Designing a nanobody against a RelE/StbE family toxin

The target is a type II toxin-antitoxin system mRNA interferase toxin of the RelE/StbE family, from the Parcubacteria group. The site is mostly helical, with the target's nonpolar M22, I26 and L30 lying among charged R23, K25, R27, E29 and K33. Nearby are its E34, H37, L39 and G59.

Target sequence: MRFRTHPVFDKEYAKLRAGEKMRFKIRRELFLKEPFHPLLHTHPLQGKYDGYWSINVGGNLRALYKYETSDSIVFSKIGTHHELFGS

Starting nanobody: QVQLQESGGGLVQAGGSLRLSCAASGRIFSNYLIGWFRQAPGKEREFVATVIVEVGVTVYADFVKGRFTLSRDNAKNMVYLQMNSLKPEDTAVYYCGALPRSNADSPDFNFDYWGQGTQVTVSS

Backbone model:
Amino acid sequence: MRFRTHPVFDKEYAKLRAGEKMRFKIRRELFLKEPFHPLLHTHPLQGKYDGYWSINVGGNLRALYKYETSDSIVFSKIGTHHELFGS
Amino acid sequence: QVQLQESGGGLVQAGGSLRLSCAASGRIFSNYLIGWFRQAPGKEREFVATVIVEVGVTVYADFVKGRFTLSRDNAKNMVYLQMNSLKPEDTAVYYCGALPRSNADSPDFNFDYWGQGTQVTVSS
């Protein structure tokens, strides 16, 4: 599985604390090997994020991604559940 | 509970290699993230590398740049840090740390258990 990051993701990621950045790197590597590992809580989204997927990256932090091909994804957003979903 | 014991530190010339070992005592080794941190005098403890023991997924700090390799032996409850192309700036006390997988969702990236550390000294 290959990945890239969207410029919006990059801006949001840059605002994270050092520990949050490290936790994303760990969850990203887990995702690339086992996309449906239980720790990730990987699931598709609906509504305004239709076509996107979510993984848990620790605490309230979520990373959203979309497939480009069956073997490549784009990390598109990262933020707390509240920041991403408004609740 | 897990107890950690580091070994393999020592004095080495720049360009040389060392292999650090971390022995974990406990019944459920696979339930942990095990990692290496280092601390040079007057500096904060710095992340080096970690492995998710269950799946063998490894993550390295950017400064490693392929010089270090983290591996595990689940049968022996061992984690190894192979350090190659060592530089004087790698001089530090190296600590093995453990984080239970059940605590991996904590917003803080803090390991719960630590070994006593092993000194690595790289001479120029």

All structures here are predicted, and every binding outcome is computed from them rather than measured. Numbering is sequential along each chain and follows no antibody scheme. Swaps are always in the binder, and each design is compared with the parent sequence, the best so far.

Problem: What happens with I52→R in CDR2 and P107→R in CDR3?

Solution: Predicted binding is much weaker, and the parent sequence stays. Binder I52 rests against target I26 and L30, and binder P107 against target G59, while the variant has no reliable pose. Arginine may suit neither the nonpolar patch nor the neighbourhood of target R23.

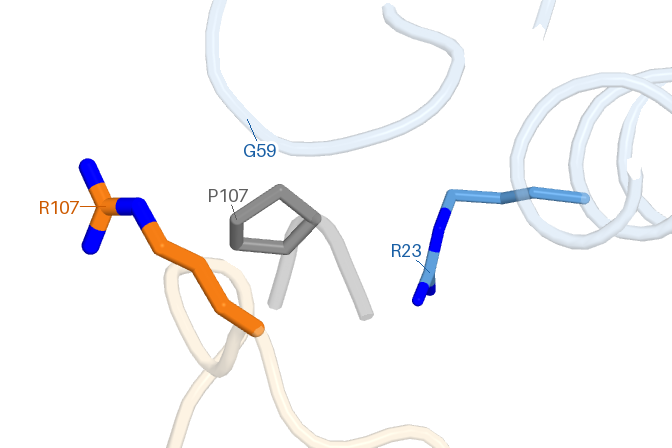
P107→R overlaid on the earlier pose near target R23 and G59, with the old side chain gray, the new one orange and target residues blue. Each close-up shows one of several predicted models, with close polar atoms joined by dashes; only those that persist from model to model count as bonds in the text.

Problem: How do V59→I in CDR2 and D108→Y in CDR3 fare?

Solution: Computed binding goes down, so neither is kept. Binder V59 touches target K25, I26 and E29, and the binder's D108 backbone hydrogen-bonds to target R23. Larger side chains may crowd these spots, but the new contacts are uncertain.

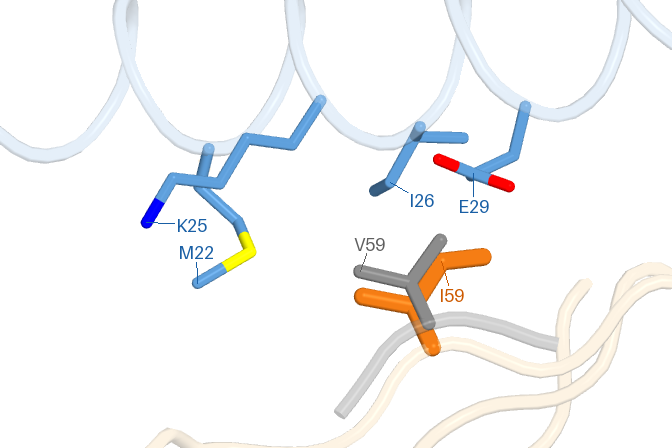
V59→I beside target M22, K25, I26 and E29.

Problem: What follows from S106→D and F109→S, both in CDR3?

Solution: The pair is expected to hurt and is dropped. The binder's S106 backbone bonds to target R23, and its F109 covers target G19, M22 and I26. The variant cannot be placed with confidence, though losing the ring plausibly costs nonpolar contact.

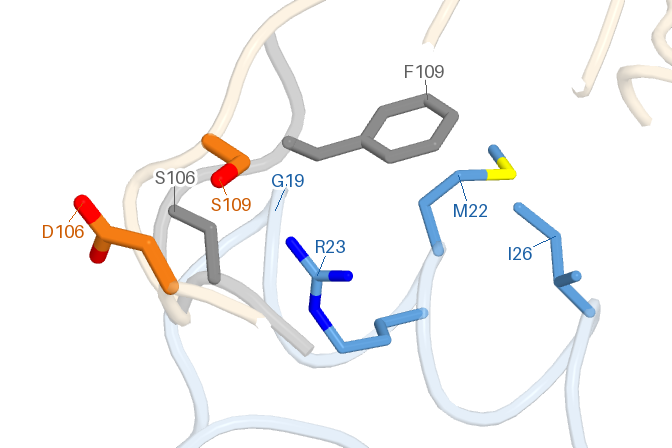
F109→S and S106→D overlaid on the earlier pose, with target G19, M22, R23 and I26.

Problem: What do L33→I in CDR1 and T58→S in CDR2 do?

Solution: The modelled interface improves, and this becomes the parent sequence. Binder position 33 loses a faint touch on target I26, while position 58 now grazes target I26 as well as E29. Binder V59, R101 and F109 each lose some packing, so the contacts do not explain the gain.

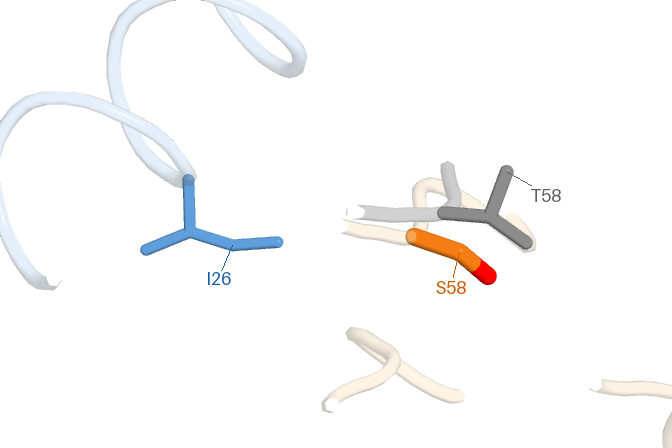
T58→S near target I26.

Problem: How does CDR2 take T50→N with S58→K?

Solution: Computed binding goes down sharply, and both swaps are discarded. Binder T50 sits against target I26, whereas binder S58 only skims the helix. No dependable pose emerges, but the more polar asparagine may be a poor partner for isoleucine.

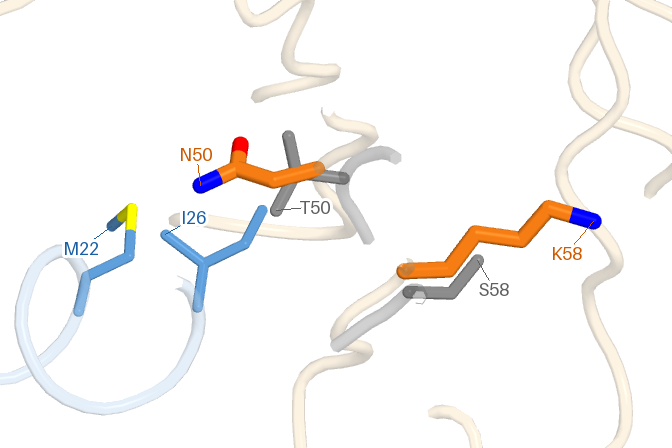
T50→N and S58→K with target M22 and I26.

Problem: What is the effect of I52→L and F109→L?

Solution: They are predicted to weaken binding and are not retained. Binder position 52 keeps target L30 but loses I26, and position 109 keeps target M22 but loses R23. Both remain nonpolar, which suggests that shape matters too.

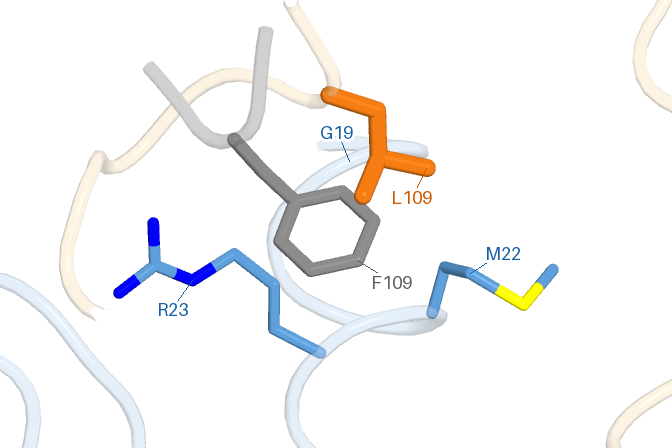
F109→L beside target G19, M22 and R23.

Problem: What if F109→L comes with D108→E?

Solution: The modelled interface deteriorates, leaving the parent sequence in place. There, binder D108 only brushes target R23, while binder F109 leans on target M22 and R23. The new pose is uncertain, but the missing ring is a suspect shared with the previous design.

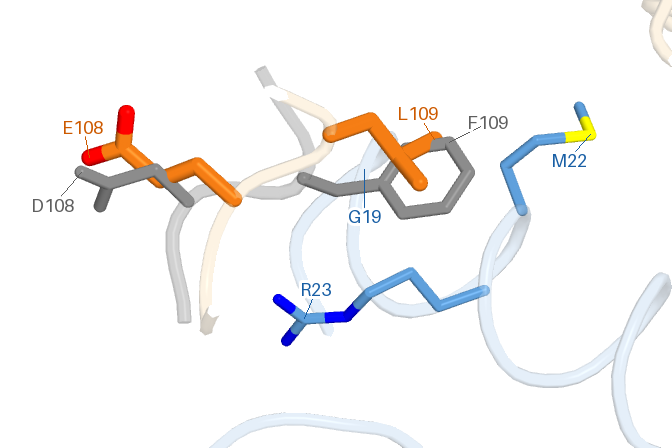
F109→L and D108→E near target G19, M22 and R23.

Problem: How do D105→G and S106→K in CDR3 turn out?

Solution: Predicted binding is far weaker, and neither carries forward. Binder D105 forms a salt bridge with target R27 and a backbone-to-backbone hydrogen bond with target G59, and the binder's S106 backbone bonds to target R23. The variant lacks a trustworthy pose. Glycine cannot make the salt bridge, and lysine may repel the arginines.

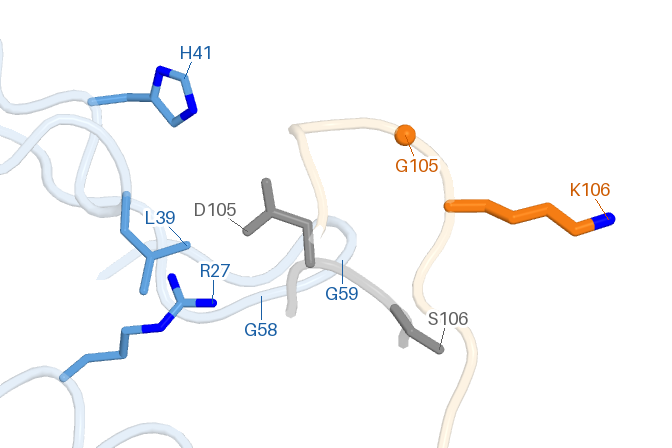
D105→G and S106→K overlaid on the earlier pose, with target R27, L39, H41, G58 and G59.

Problem: What comes of V55→E in CDR2 with F109→S?

Solution: This is expected to hurt greatly, so it is set aside. Binder V55 touches target L30 and bonds through its backbone to target K33, while binder F109 meets target M22 and R23. Making both polar probably sacrifices packing, although no reliable pose confirms it.

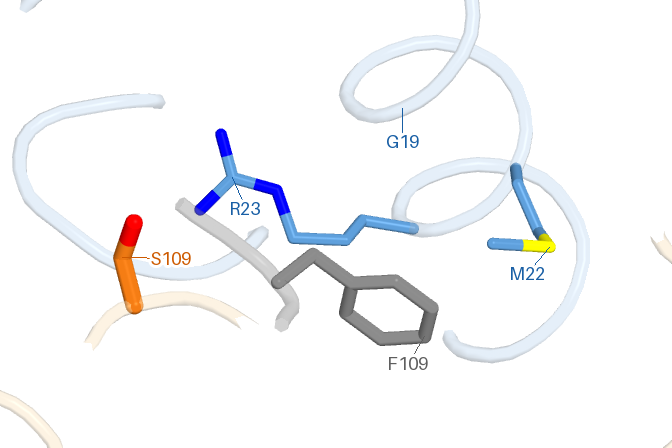
F109→S overlaid on the earlier pose beside target G19, M22 and R23.

Problem: What about N31→I in CDR1 and P100→L in CDR3?

Solution: Computed binding goes up, and both join the parent sequence. Neither position holds a steady target contact before or after. Elsewhere, binder Y32, I33 and F37 gain packing against target L39, I26 and M22 respectively, while binder V55 loses its bond to target K33 and binder V57 leaves target L30. The swaps may act indirectly, by reshaping the loops.

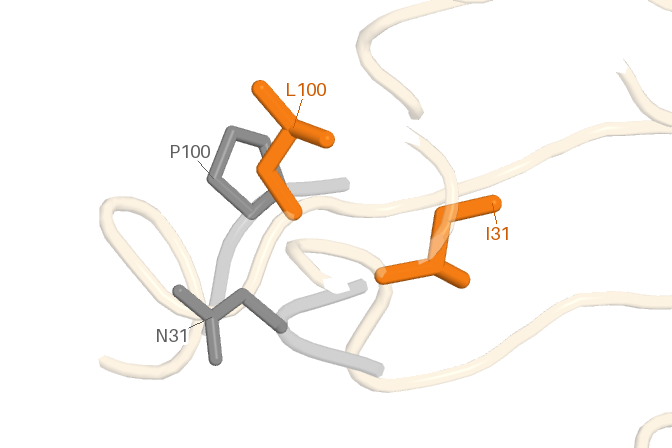
N31→I and P100→L, with no target residue close enough to draw.

Problem: How does A104→H in CDR3 fare alongside F109→S?

Solution: Predicted binding is weaker, and the parent sequence stands. Binder H104 keeps alanine's backbone bond to target R27 and its contact with target L39, adding hydrogen bonds to target R23 and R27. However, binder S109 gives up the ring's packing against target M22, R23 and I26, and binder T50 loses target I26. These losses may outweigh the new bonds.

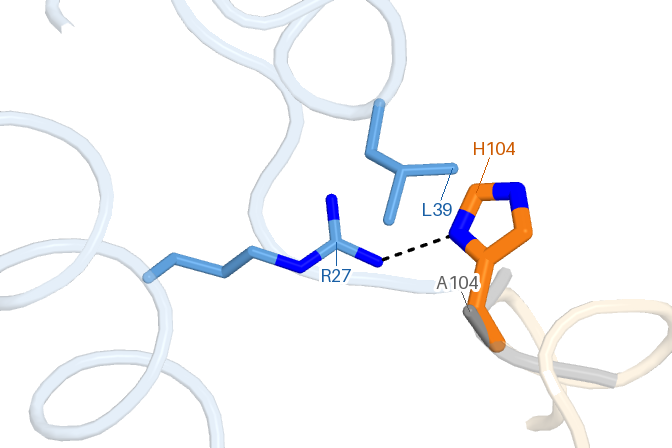
A104→H with target R27 and L39.

Problem: What results from I33→L with P107→E?

Solution: The pair is predicted to strengthen binding and is adopted, restoring the original leucine. Binder position 33 still touches target I26, and position 107 keeps its backbone bond to target R23 and its contact with target G59. Glutamate may complement the nearby positive charge, but no new salt bridge appears, and neither swap can be credited alone.

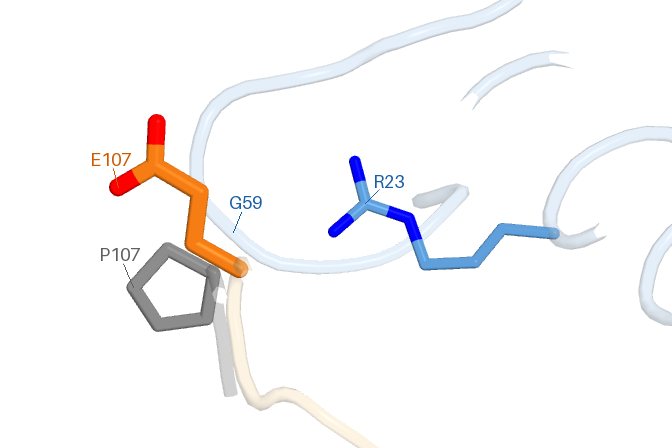
P107→E beside target R23 and G59.

Problem: What do S30→D in CDR1 and R101→E in CDR3 bring?

Solution: Computed binding is about level, so the parent sequence is retained. Binder position 30 has no steady contact either way. Binder R101 grazes target H37, P38 and L39, and glutamate grazes only the last. Both positions seem peripheral.

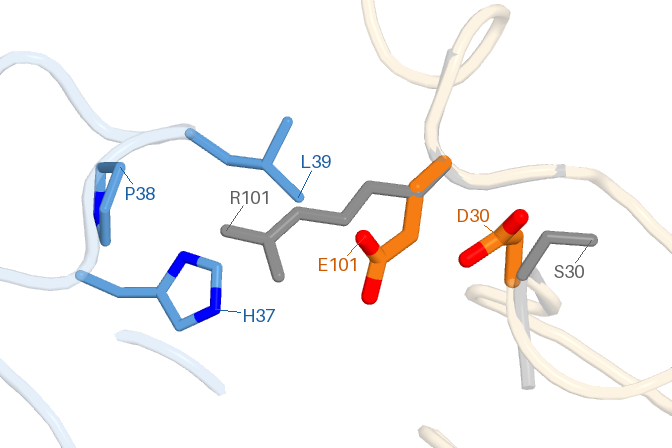
R101→E and S30→D with target H37, P38 and L39.

Problem: How does CDR2 respond to I52→N and E54→S?

Solution: The modelled interface deteriorates badly, and the design is dropped. Binder I52 lies against target I26, E29 and L30, whereas asparagine scarcely reaches L30. Binder S54 loses glutamate's hydrogen bond to target H37. Removing a like charge near target E34 apparently fails to compensate.

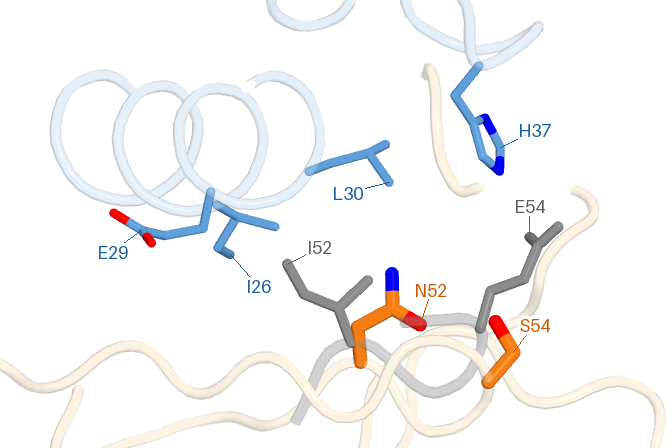
I52→N and E54→S near target I26, E29, L30 and H37.

Problem: What happens with Y32→W in CDR1 and V55→Y?

Solution: Computed binding goes down, and neither is kept. Binder W32 touches target I26, R27 and L39 but lacks tyrosine's hydrogen bond to R27. Binder Y55 keeps valine's contacts with target L30, K33 and E34, reaches target H37 and bonds to E34. The lost bond or the extra bulk may offset these additions.

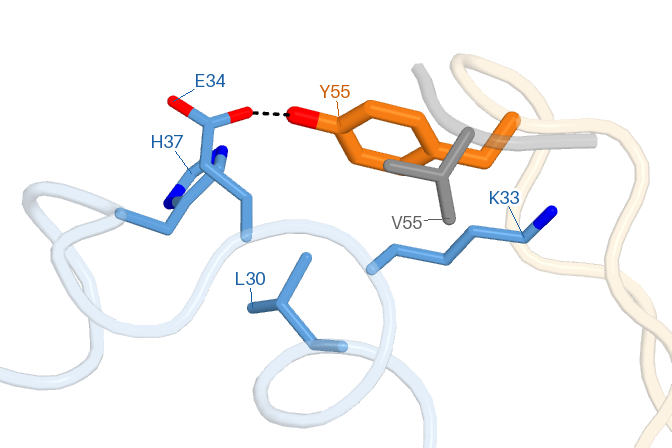
V55→Y among target L30, K33, E34 and H37.

Problem: Where do R101→V and E107→Y lead?

Solution: Predicted binding is essentially unchanged, and the parent sequence stays. Binder V101, like arginine, only brushes target L39. Binder Y107 preserves the contacts with target R23 and G59, adding a hydrogen bond to target R17 and packing against target N60. The position may be tolerant because its bond to R23 uses the backbone.

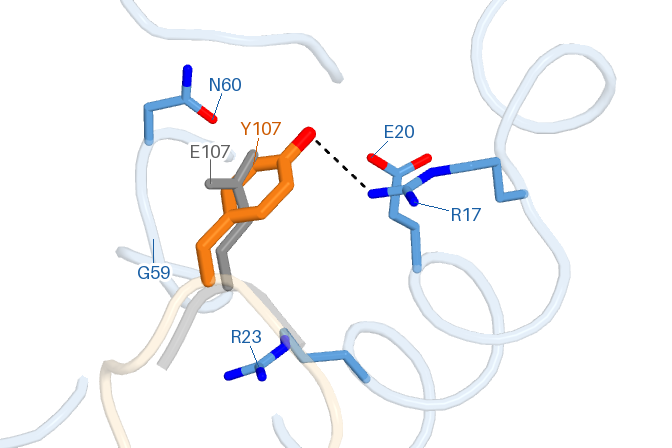
E107→Y with target R17, E20, R23, G59 and N60.

Problem: What if E54→S is paired with I52→T?

Solution: The combination is expected to hurt and is not adopted. Binder T52 keeps just a trace of isoleucine's packing, at target I26, and binder S54 again loses target H37. The drop is smaller than with I52→N, the only difference between the two designs, perhaps because branched threonine better resembles isoleucine.

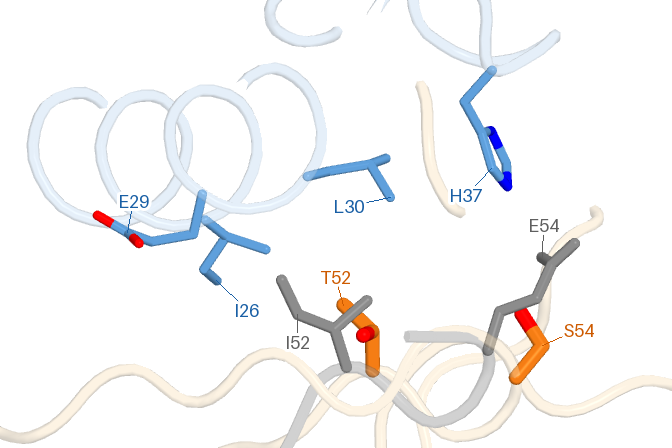
I52→T and E54→S near target I26, E29, L30 and H37.

The best design overall carries N31→I, T58→S, P100→L and P107→E. Its predicted binding is much stronger than the starting nanobody's, and its interface is modelled with confidence.

Final sequence: QVQLQESGGGLVQAGGSLRLSCAASGRIFSIYLIGWFRQAPGKEREFVATVIVEVGVSVYADFVKGRFTLSRDNAKNMVYLQMNSLKPEDTAVYYCGALLRSNADSEDFNFDYWGQGTQVTVSS

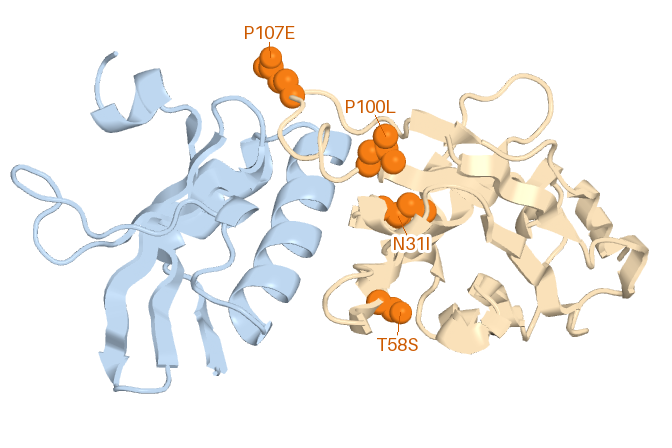
The final complex, with the target pale blue, the binder pale orange and side chains that differ from the start as orange spheres.

The predictions favor a largely nonpolar binder surface over target M22, I26 and L30, supplied by binder L33, F47, T50, I52, V55, V59 and F109. Isoleucine at 52 and phenylalanine at 109 look especially worth keeping: every design replacing either has weaker predicted binding, though each also carries a second swap.

Around that core, the models favor acidic binder D62 and D105 opposite target K25 and R27, and hydrogen bonds from binder Y32 and E54 to target R27 and H37. The backbones of binder positions 104 and 107 hold target R27 and R23. Nonpolar residues at binder 31 and 100 are expected to help as a pair, while 30 and 101 appear tolerant and 107 accepts glutamate or tyrosine. The predictions argue against making the core polar, adding positive charge near the target's arginines, or trading established contacts for extra bulk or new hydrogen bonds.